Engineer: The target, from a Cucumis melo var. makuwa retrotransposon protein, is: MKLKGKMDETEPMTETNGTVTDRSKYKKLEMPMFLGENPESWVYRAEHFFEINNLPESEKVKVAVVSFGQDEVDWYRWSHNRKKVESWEDLKSRMFEFFQTRDKRV

The starting antibody Fv is: VH: EVQLVESGGGLVQPGGSLRLSCAASGYTFDLYYMHWVRQAPGKGLEWIGGILAYVNYQIFSPKFKGRFTISADTSKNTAYLQMNSLRAEDTAVYYCAREEGNTRFAYWGQGTLVTVSS VL: DIQMTQSPSSLSASVGDRVTITCRASSSVSYPFLHWYQQKPGKAPKLLIYSASNLQSGVPSRFSGSRSGTDFTLTISSLQPEDFATYYCQQISRSSRVYTFGQGTKVEIK

Here is the predicted structure of the unmutated complex.
């Protein structure tokens, strides 16, 4: 996951892949895909990823959305168009509201 | 109707550069992951990477990180694959494909041939 | 970074035969994201089966997919002349979002 664009570290120190010897400057946890299920579990792993990598607040929503499956990207755009997502905490709250089944059994 | 059309392939010398384009139509371009997949003559399919233009963020196969760059121009509904320092082993047909729900690639372009030869 | 082992590499069969092609992951698998594609010479791949067992719209029902553990199977119940092609499985790692194709199985007319 990584990526890119501009912020790709780039100079051949790339990878990504996960991590790496040649990119020995930092180890990174893999960021799991969010596929609409178990948002609390996924958010836990996402927040650990953000912490380990010292991800700035301005990047958290982007990294989360690029980890979404297509249906969840569709949801994100619908949600964002109705009211702009302003922060990770905002996105997290919306994800819990929409995807959490209220865990009636599981 | 969803259509994907690659262009920009051709003959290039080793060490050269080439930019491929994938022009998309028939859907909301920036909301779907667009991927590049290549196939060397007589060989199998190989995923290169993709982009979600809505957040302008790329993902790459570890093999291709740093060698190729993916970008998109939403005003033209077009994704690009920039290839630099090309080598003979980069000779292949290059496809773009749109990811659907369940991560599946349901729509593909026709492919564009890149030949790297002296 | 998951290796997919697709077998056989090629096979010869007659019209009407039942054909089975297998993909096996070498380690933990990002289930259920395994898909099957058909490719004819000079053409782009065509999606047949997604998420191991779901038939893509417009694909004939003689194609089916199944999973048993780390083994994924594409079955053609009664091979037709238009089914002579190369078939690829594709797996997506949920942990790293890496897309990996098997090496392909060429189905040839006997």
């Amino acid at each position: 996951m990584k990526l890119k664009g501009k912020m790709d570290e780039t100079e051949p120190m790339t990878e990504t892949n996960g991590t790496v010897t040649d990119r020995s400057k930092y180890k990174k946890l893999e960021m799991p895909m969010f596929l609409g299920e178990n948002p609390e579990s996924w958010v836990y792993r996402a927040e650990h990823f953000f912490e380990i990598n010292n991800l700035p607040e301005s990047e958290k929503v982007k990294v989360a959305v690029v980890s979404f499956g297509q249906d969840e990207v569709d949801w994100y755009r619908w949600s964002h168009n109705r009211k702009k997502v302003e922060s990770w905490e905002d996105l997290k709250s919306r994800m819990f509201e929409f995807f959490q089944t209220r865990d009636k059994r599981v | 109707e969803v259509q994907l059309v690659e262009s920009g392939g051709g003959l290039v010398q080793p060490g050269g550069s080439l930019r491929l384009s994938c022009a998309a139509s028939g859907y909301t371009f920036d909301l779907y992951y667009m991927h590049w997949v290549r196939q060397a003559p007589g060989k199998g399919l190989e995923w290169i990477g993709g982009i979600l233009a809505y957040v302008n963020y790329q993902i790459f196969s570890p093999k291709f990180k740093g060698r190729f760059t993916i970008s998109a121009d939403t005003s033209k509904n077009t994704a690009y694959l920039q290839m630099n320092s090309l080598r003979a082993e980069d000779t292949a047909v290059y496809y773009c494909a749109r990811e659907e729900g369940n991560t599946r690639f349901a729509y593909w372009g026709q492919g564009t041939l890149v030949t790297v030869s002296s | 970074d998951i290796q997919m082992t697709q077998s056989p590499s090629s096979l010869s069969a007659s019209v009407g035969d039942r054909v089975t092609i297998t993909c096996r992951a070498s380690s933990s698998v990002s289930y259920p994201f395994l898909h099957w594609y058909q490719q004819k010479p000079g053409k782009a791949p065509k999606l047949l089966i997604y998420s191991a067992s779901n038939l893509q719209s417009g694909v004939p029902s003689r194609f089916s997919g199944s999973r048993s553990g780390t083994d994924f199977t594409l079955t053609i119940s009664s091979l037709q002349p238009e089914d002579f092609a190369t078939y690829y499985c594709q797996q997506i790692s949920r942990s790293s979002r890496v897309y990996t194709f098997g090496q392909g199985t060429k189905v040839e007319i006997k």

Where is the site?

Analyst: It spans a loop around M33 and a mostly helical stretch from E59 to N81. Numbering is sequential along each chain; binder residues carry VH or VL, and the rest are the target's. Structures and binding changes alike are computed, not measured.

Engineer: VH L31 contacts Q70 and R77, VH L52 V73, and VH V55 V65. VL R97 meets M33 and the V66 and F68 backbone. With VH L31I/L52I/V55P and VL R97Y, is binding tightened or loosened?

Analyst: Loosened, by the look of the prediction. No reliable pose emerges, and no single mutation can be blamed.

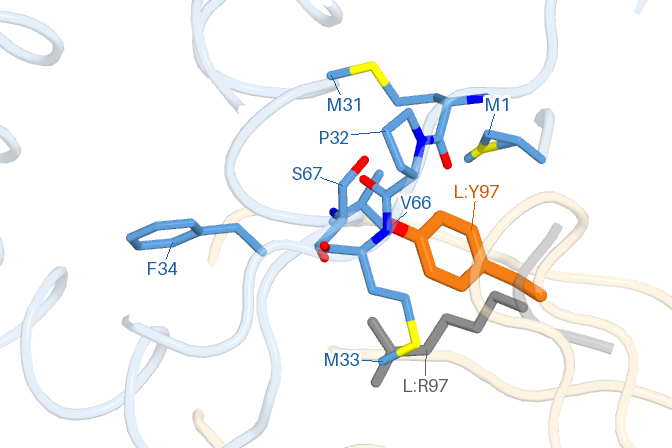
VL R97Y overlaid on the earlier pose near M33 and V66, with old side chain gray, new orange and target blue. The close-ups each come from a single predicted structure, whose polar contacts are dashed; the text counts only contacts that most of the models share.

Engineer: VL R94 hydrogen-bonds to M33, backbone to backbone, and rests on L35; VL S95 grazes E30 through P32. Would VL R94D/S95A improve our hit?

Analyst: No, a predicted setback, with placement uncertain. Aspartate may sit poorly near the acidic E30.

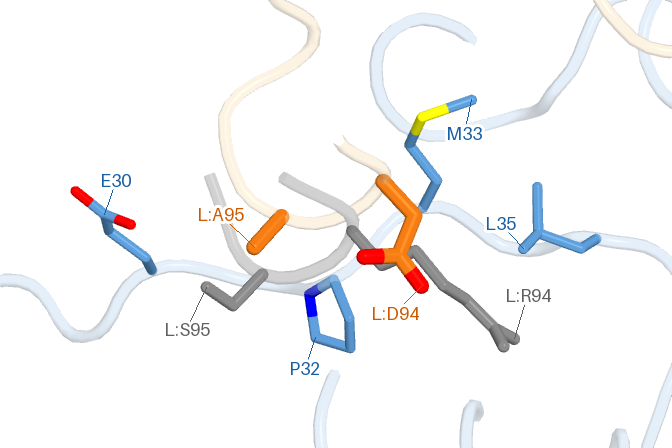
VL R94D/S95A with E30, M33 and L35.

Engineer: VH E100 only brushes Q70. VH E100G: keep or toss?

Analyst: Either; predicted binding is about the same, so we keep the start. The pose shifts and glycine still brushes Q70, suggesting the glutamate adds little.

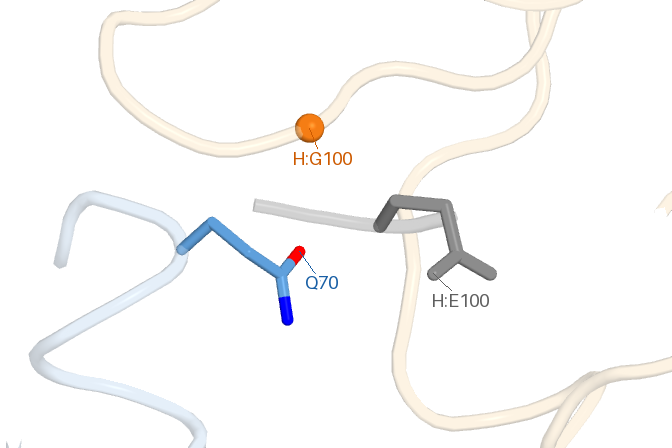
VH E100G beside Q70.

Engineer: VH Y57 packs against V66, while VH T28 skims R77, VH E100 Q70, and VH G101 Q70 and D71. What does VH T28M/Y57D/E100F/G101Y do to predicted binding?

Analyst: Decline. The mutant has no dependable pose. Two new rings may crowd Q70, or aspartate may cover V66 poorly.

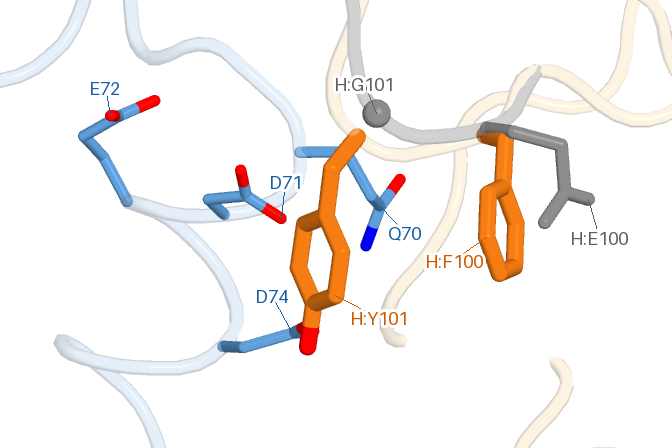
VH E100F/G101Y overlaid on the earlier pose near Q70 and D71.

Engineer: VH L52 lies against V73, and VH Y57 against V66. Does VH L52F/Y57K make a weaker binder?

Analyst: Yes, predicted weaker, with no trustworthy pose. Both hydrophobic contacts are altered, so either could be responsible.

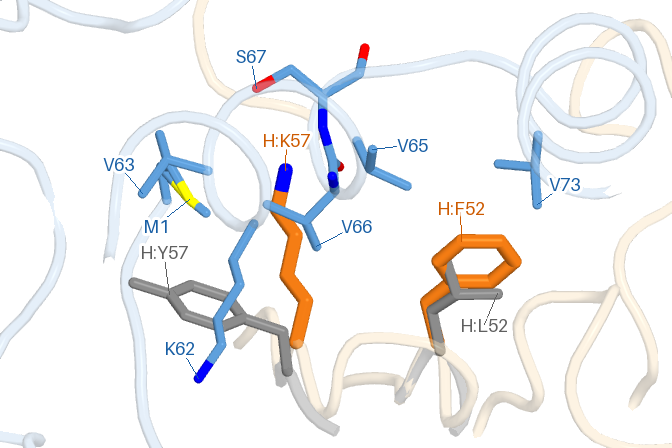
VH L52F/Y57K overlaid on the earlier pose near V66 and V73.

Engineer: VL R94 touches M33 and L35. Does VL R94S tighten or loosen binding?

Analyst: Seemingly neither, as modelled, so it isn't adopted. The pose moves and L35 packing goes, but the M33 backbone bond, which needs no long side chain, survives.

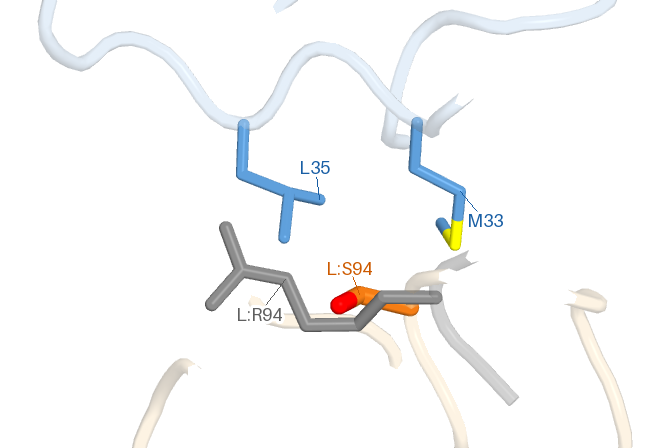
VL R94S with M33 and L35.

Engineer: VH G101 hardly reaches Q70 and D71. Would swapping the running best for VH G101R improve our hit?

Analyst: Yes, a large predicted improvement, and it becomes the running best. Arginine packs against D71 and forms a salt bridge, plausibly anchoring CDR-H3 where glycine offers no side chain. VH Y33 also gains V73, VH I59 gains V66, and VH Y57 hydrogen-bonds to E59.

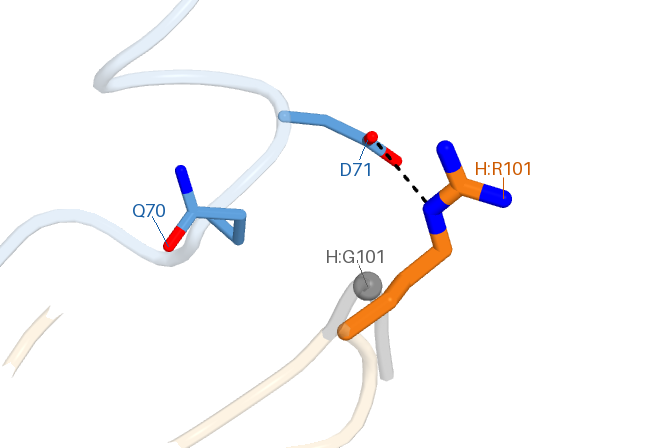
VH G101R with Q70 and D71.

Engineer: VH L52 now nestles among V65, V66 and V73; VL I92 grazes M33. VH L52G with VL I92L: keep or toss?

Analyst: Toss; predicted binding worsens sharply, with no settled pose. Glycine probably leaves a hole among the valines, though the two mutations aren't separated.

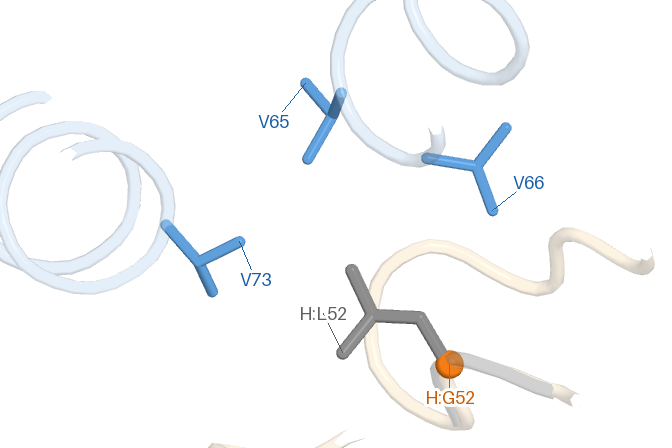
VH L52G overlaid on the earlier pose near V65, V66 and V73.

Engineer: VH D30 and VH E100 lack steady contacts, VH L31 meets Q70 and R77, and VL S95 skims E30 through P32. A verdict on VH D30E/L31T/E100G with VL S95Y?

Analyst: Improvement, as predicted, and all four carry forward. In a shifted pose, VH E30 forms a salt bridge with R77. VH T31 keeps the old contacts, adding V73 and a hydrogen bond to D74. VH G100 brushes Q70, and VL Y95 packs against E30 and P32. These gains seem to outweigh contacts VH Y33 loses, but no one mutation earns the credit.

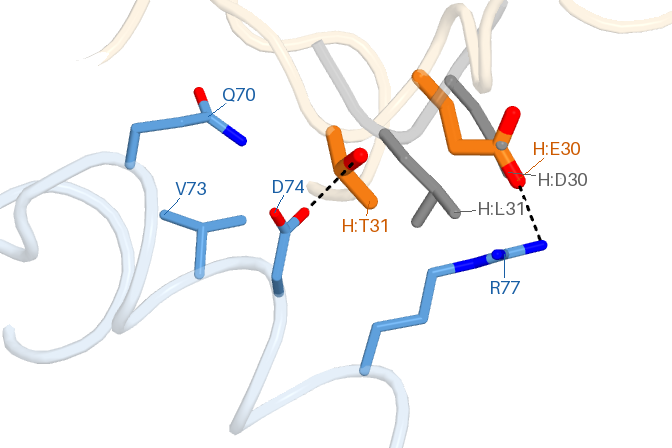
VH D30E/L31T with Q70, V73, D74 and R77.

Engineer: VH T31 holds those contacts, and VH Y54 leans on Y76 and R77. VL R94 grazes M31 through M33; VL R97 meets M33 and the F68 backbone. Does VH T31L/Y54F with VL R94P/R97A weaken binding?

Analyst: Yes, it's predicted far weaker, without a credible pose. Removing several hydrogen-bond donors together may be the cause.

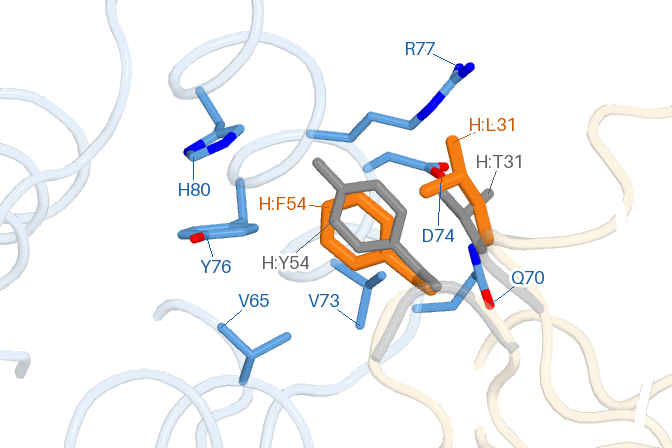
VH T31L/Y54F overlaid on the earlier pose near D74, Y76 and R77.

Engineer: VH V55 packs against K62 and makes a backbone hydrogen bond to it; VH E99 brushes Q70. With VH V55I/E99D, is binding tightened or loosened?

Analyst: Greatly loosened, going by the prediction, and placement is uncertain. The contacts don't explain why such conservative mutations cost so much.

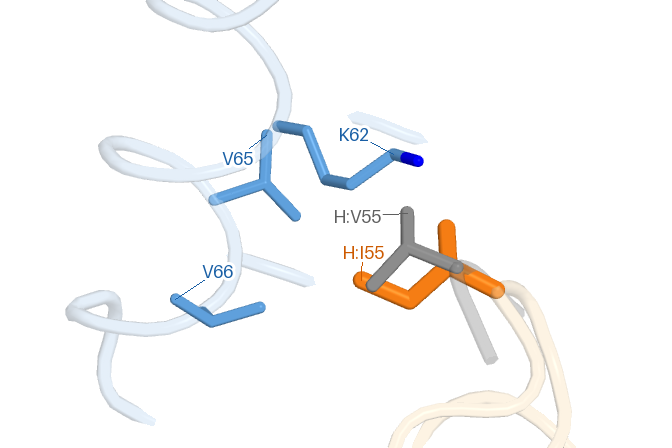
VH V55I with K62, V65 and V66.

Engineer: VH E30 pairs with R77. Would the VH E30W mutant improve on the running best?

Analyst: No, a large predicted setback. Tryptophan packs against R77 without the salt bridge, and VH T31 loses V73 and D74 as the pose shifts. The ring's bulk may displace its neighbor.

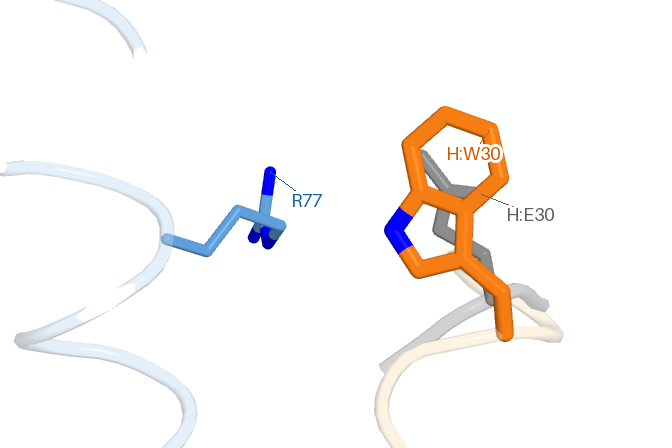
VH E30W beside R77.

Engineer: VL R94 only skims M31 through M33 here. VL R94I: keep or toss?

Analyst: Toss; modelled binding worsens. Isoleucine packs against M33 and bonds to its backbone, but the pose moves and VL Y95 loses E30. Perhaps its branching disturbs the loop.

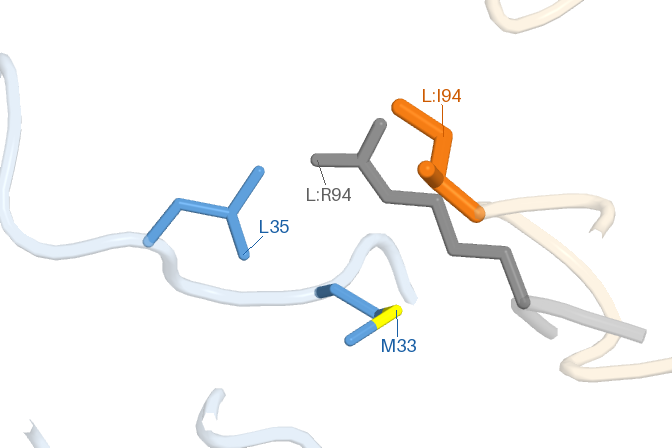
VL R94I with M33 and L35.

Engineer: VH Y33 hydrogen-bonds to the V66 backbone. What is the predicted consequence of VH Y33V?

Analyst: Improvement, giving a new running best. Valine makes no steady contact, but the pose shifts: VH L52 and VH V55 gain V65, and VH Y54 hydrogen-bonds to N81. Bonds to D74 and K62 are lost. The smaller side chain may let CDR-H2 settle closer.

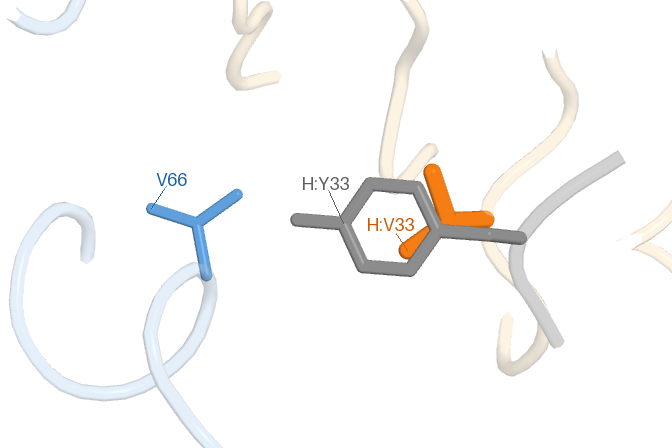
VH Y33V near V66.

Engineer: VH Y32 contacts Q70, and VH Y57 K62, V63 and V66. VL R94 again holds M33 and L35, and VL S96 meets E30. Does VH Y32Q/Y57L with VL R94Y/S96T make a weaker binder?

Analyst: Yes, weaker in the model. The pose shifts, both VH positions keep their partners, VL Y94 adds contacts with P32 and M33, and VL T96 only grazes E30. That doesn't clearly explain the decline.

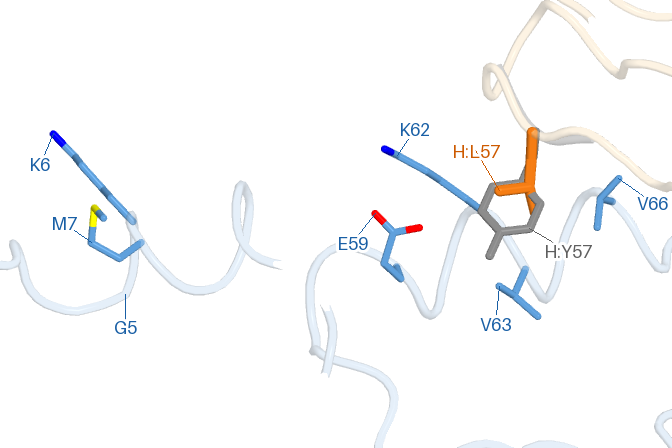
VH Y57L with K62, V63 and V66.

Engineer: VH Y57 still covers K62, V63 and V66, and VL Y95 now rests on R45. Does VH Y57R with VL Y95F tighten or loosen binding?

Analyst: Tightens it, by the look of the prediction, and both carry forward. VH R57 forms a salt bridge with E59 and packs against V66 and K62, despite the latter's like charge. VL F95 makes only glancing contacts. The pose shifts, costing the VH E30 salt bridge and contacts from VH T31 to V73 and VH Y54 to N81. The E59 pairing plausibly helps, but it isn't isolated, and the earlier mutant with lysine here declines.

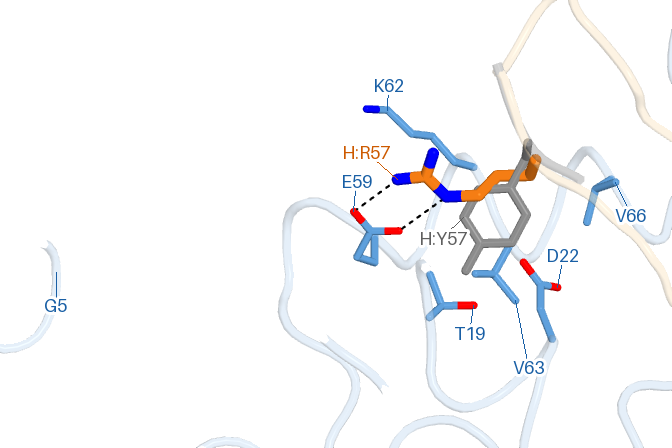
VH Y57R with E59, K62 and V66.

Engineer: VH Y32 meets Q70, VH I59 brushes V66, VL S96 meets E30, and VL R97 holds M33 and the V66 backbone. Would VH Y32H/I59L with VL S96H/R97Y improve our hit?

Analyst: No, a large predicted setback, with no convincing pose. Losing the arginine's reach between M33 and V66 is one possible cause.

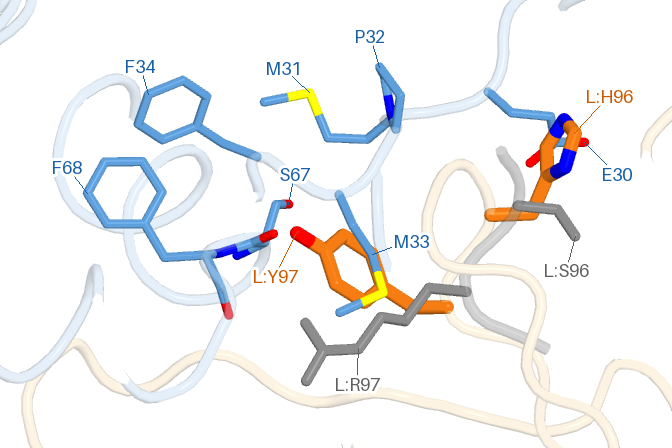
VL S96H/R97Y overlaid on the earlier pose near E30, M33 and F68.

Engineer: Which design is best overall?

Analyst: The one carrying VH D30E/L31T/Y33V/Y57R/E100G/G101R and VL S95F, predicted to bind far better than the start, with a confidently modelled interface: VH: EVQLVESGGGLVQPGGSLRLSCAASGYTFETYVMHWVRQAPGKGLEWIGGILAYVNRQIFSPKFKGRFTISADTSKNTAYLQMNSLRAEDTAVYYCAREGRNTRFAYWGQGTLVTVSS VL: DIQMTQSPSSLSASVGDRVTITCRASSSVSYPFLHWYQQKPGKAPKLLIYSASNLQSGVPSRFSGSRSGTDFTLTISSLQPEDFATYYCQQISRFSRVYTFGQGTKVEIK

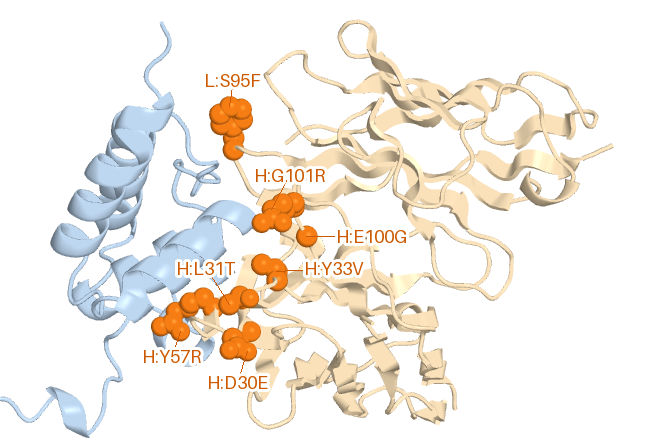
The final complex, target pale blue and binder pale orange, with side chains that differ from the start as orange spheres.

Engineer: What does this target want from a binder?

Analyst: The predictions favor hydrophobic packing flanked by arginines that reach acidic residues. VH R101 against D71 has the clearest support; VH R57 against E59 is less certain. VH L52 and VH V55 cover the valine patch of V65, V66 and V73, apparently helped by a smaller side chain at VH 33. VH T31 and VH Y32 hold Q70, while aromatic VH Y54 meets Y76 and R77. VL F33 covers L35, VL R94 bonds to the M33 backbone, and VL R97 links M33 with V66.

The predictions disfavor tryptophan at VH 30 and isoleucine at VL 94. Every mutant replacing VH L52, VH V55 or VL R97 also declines, though always alongside other mutations, so leaving those three alone is the cautious choice.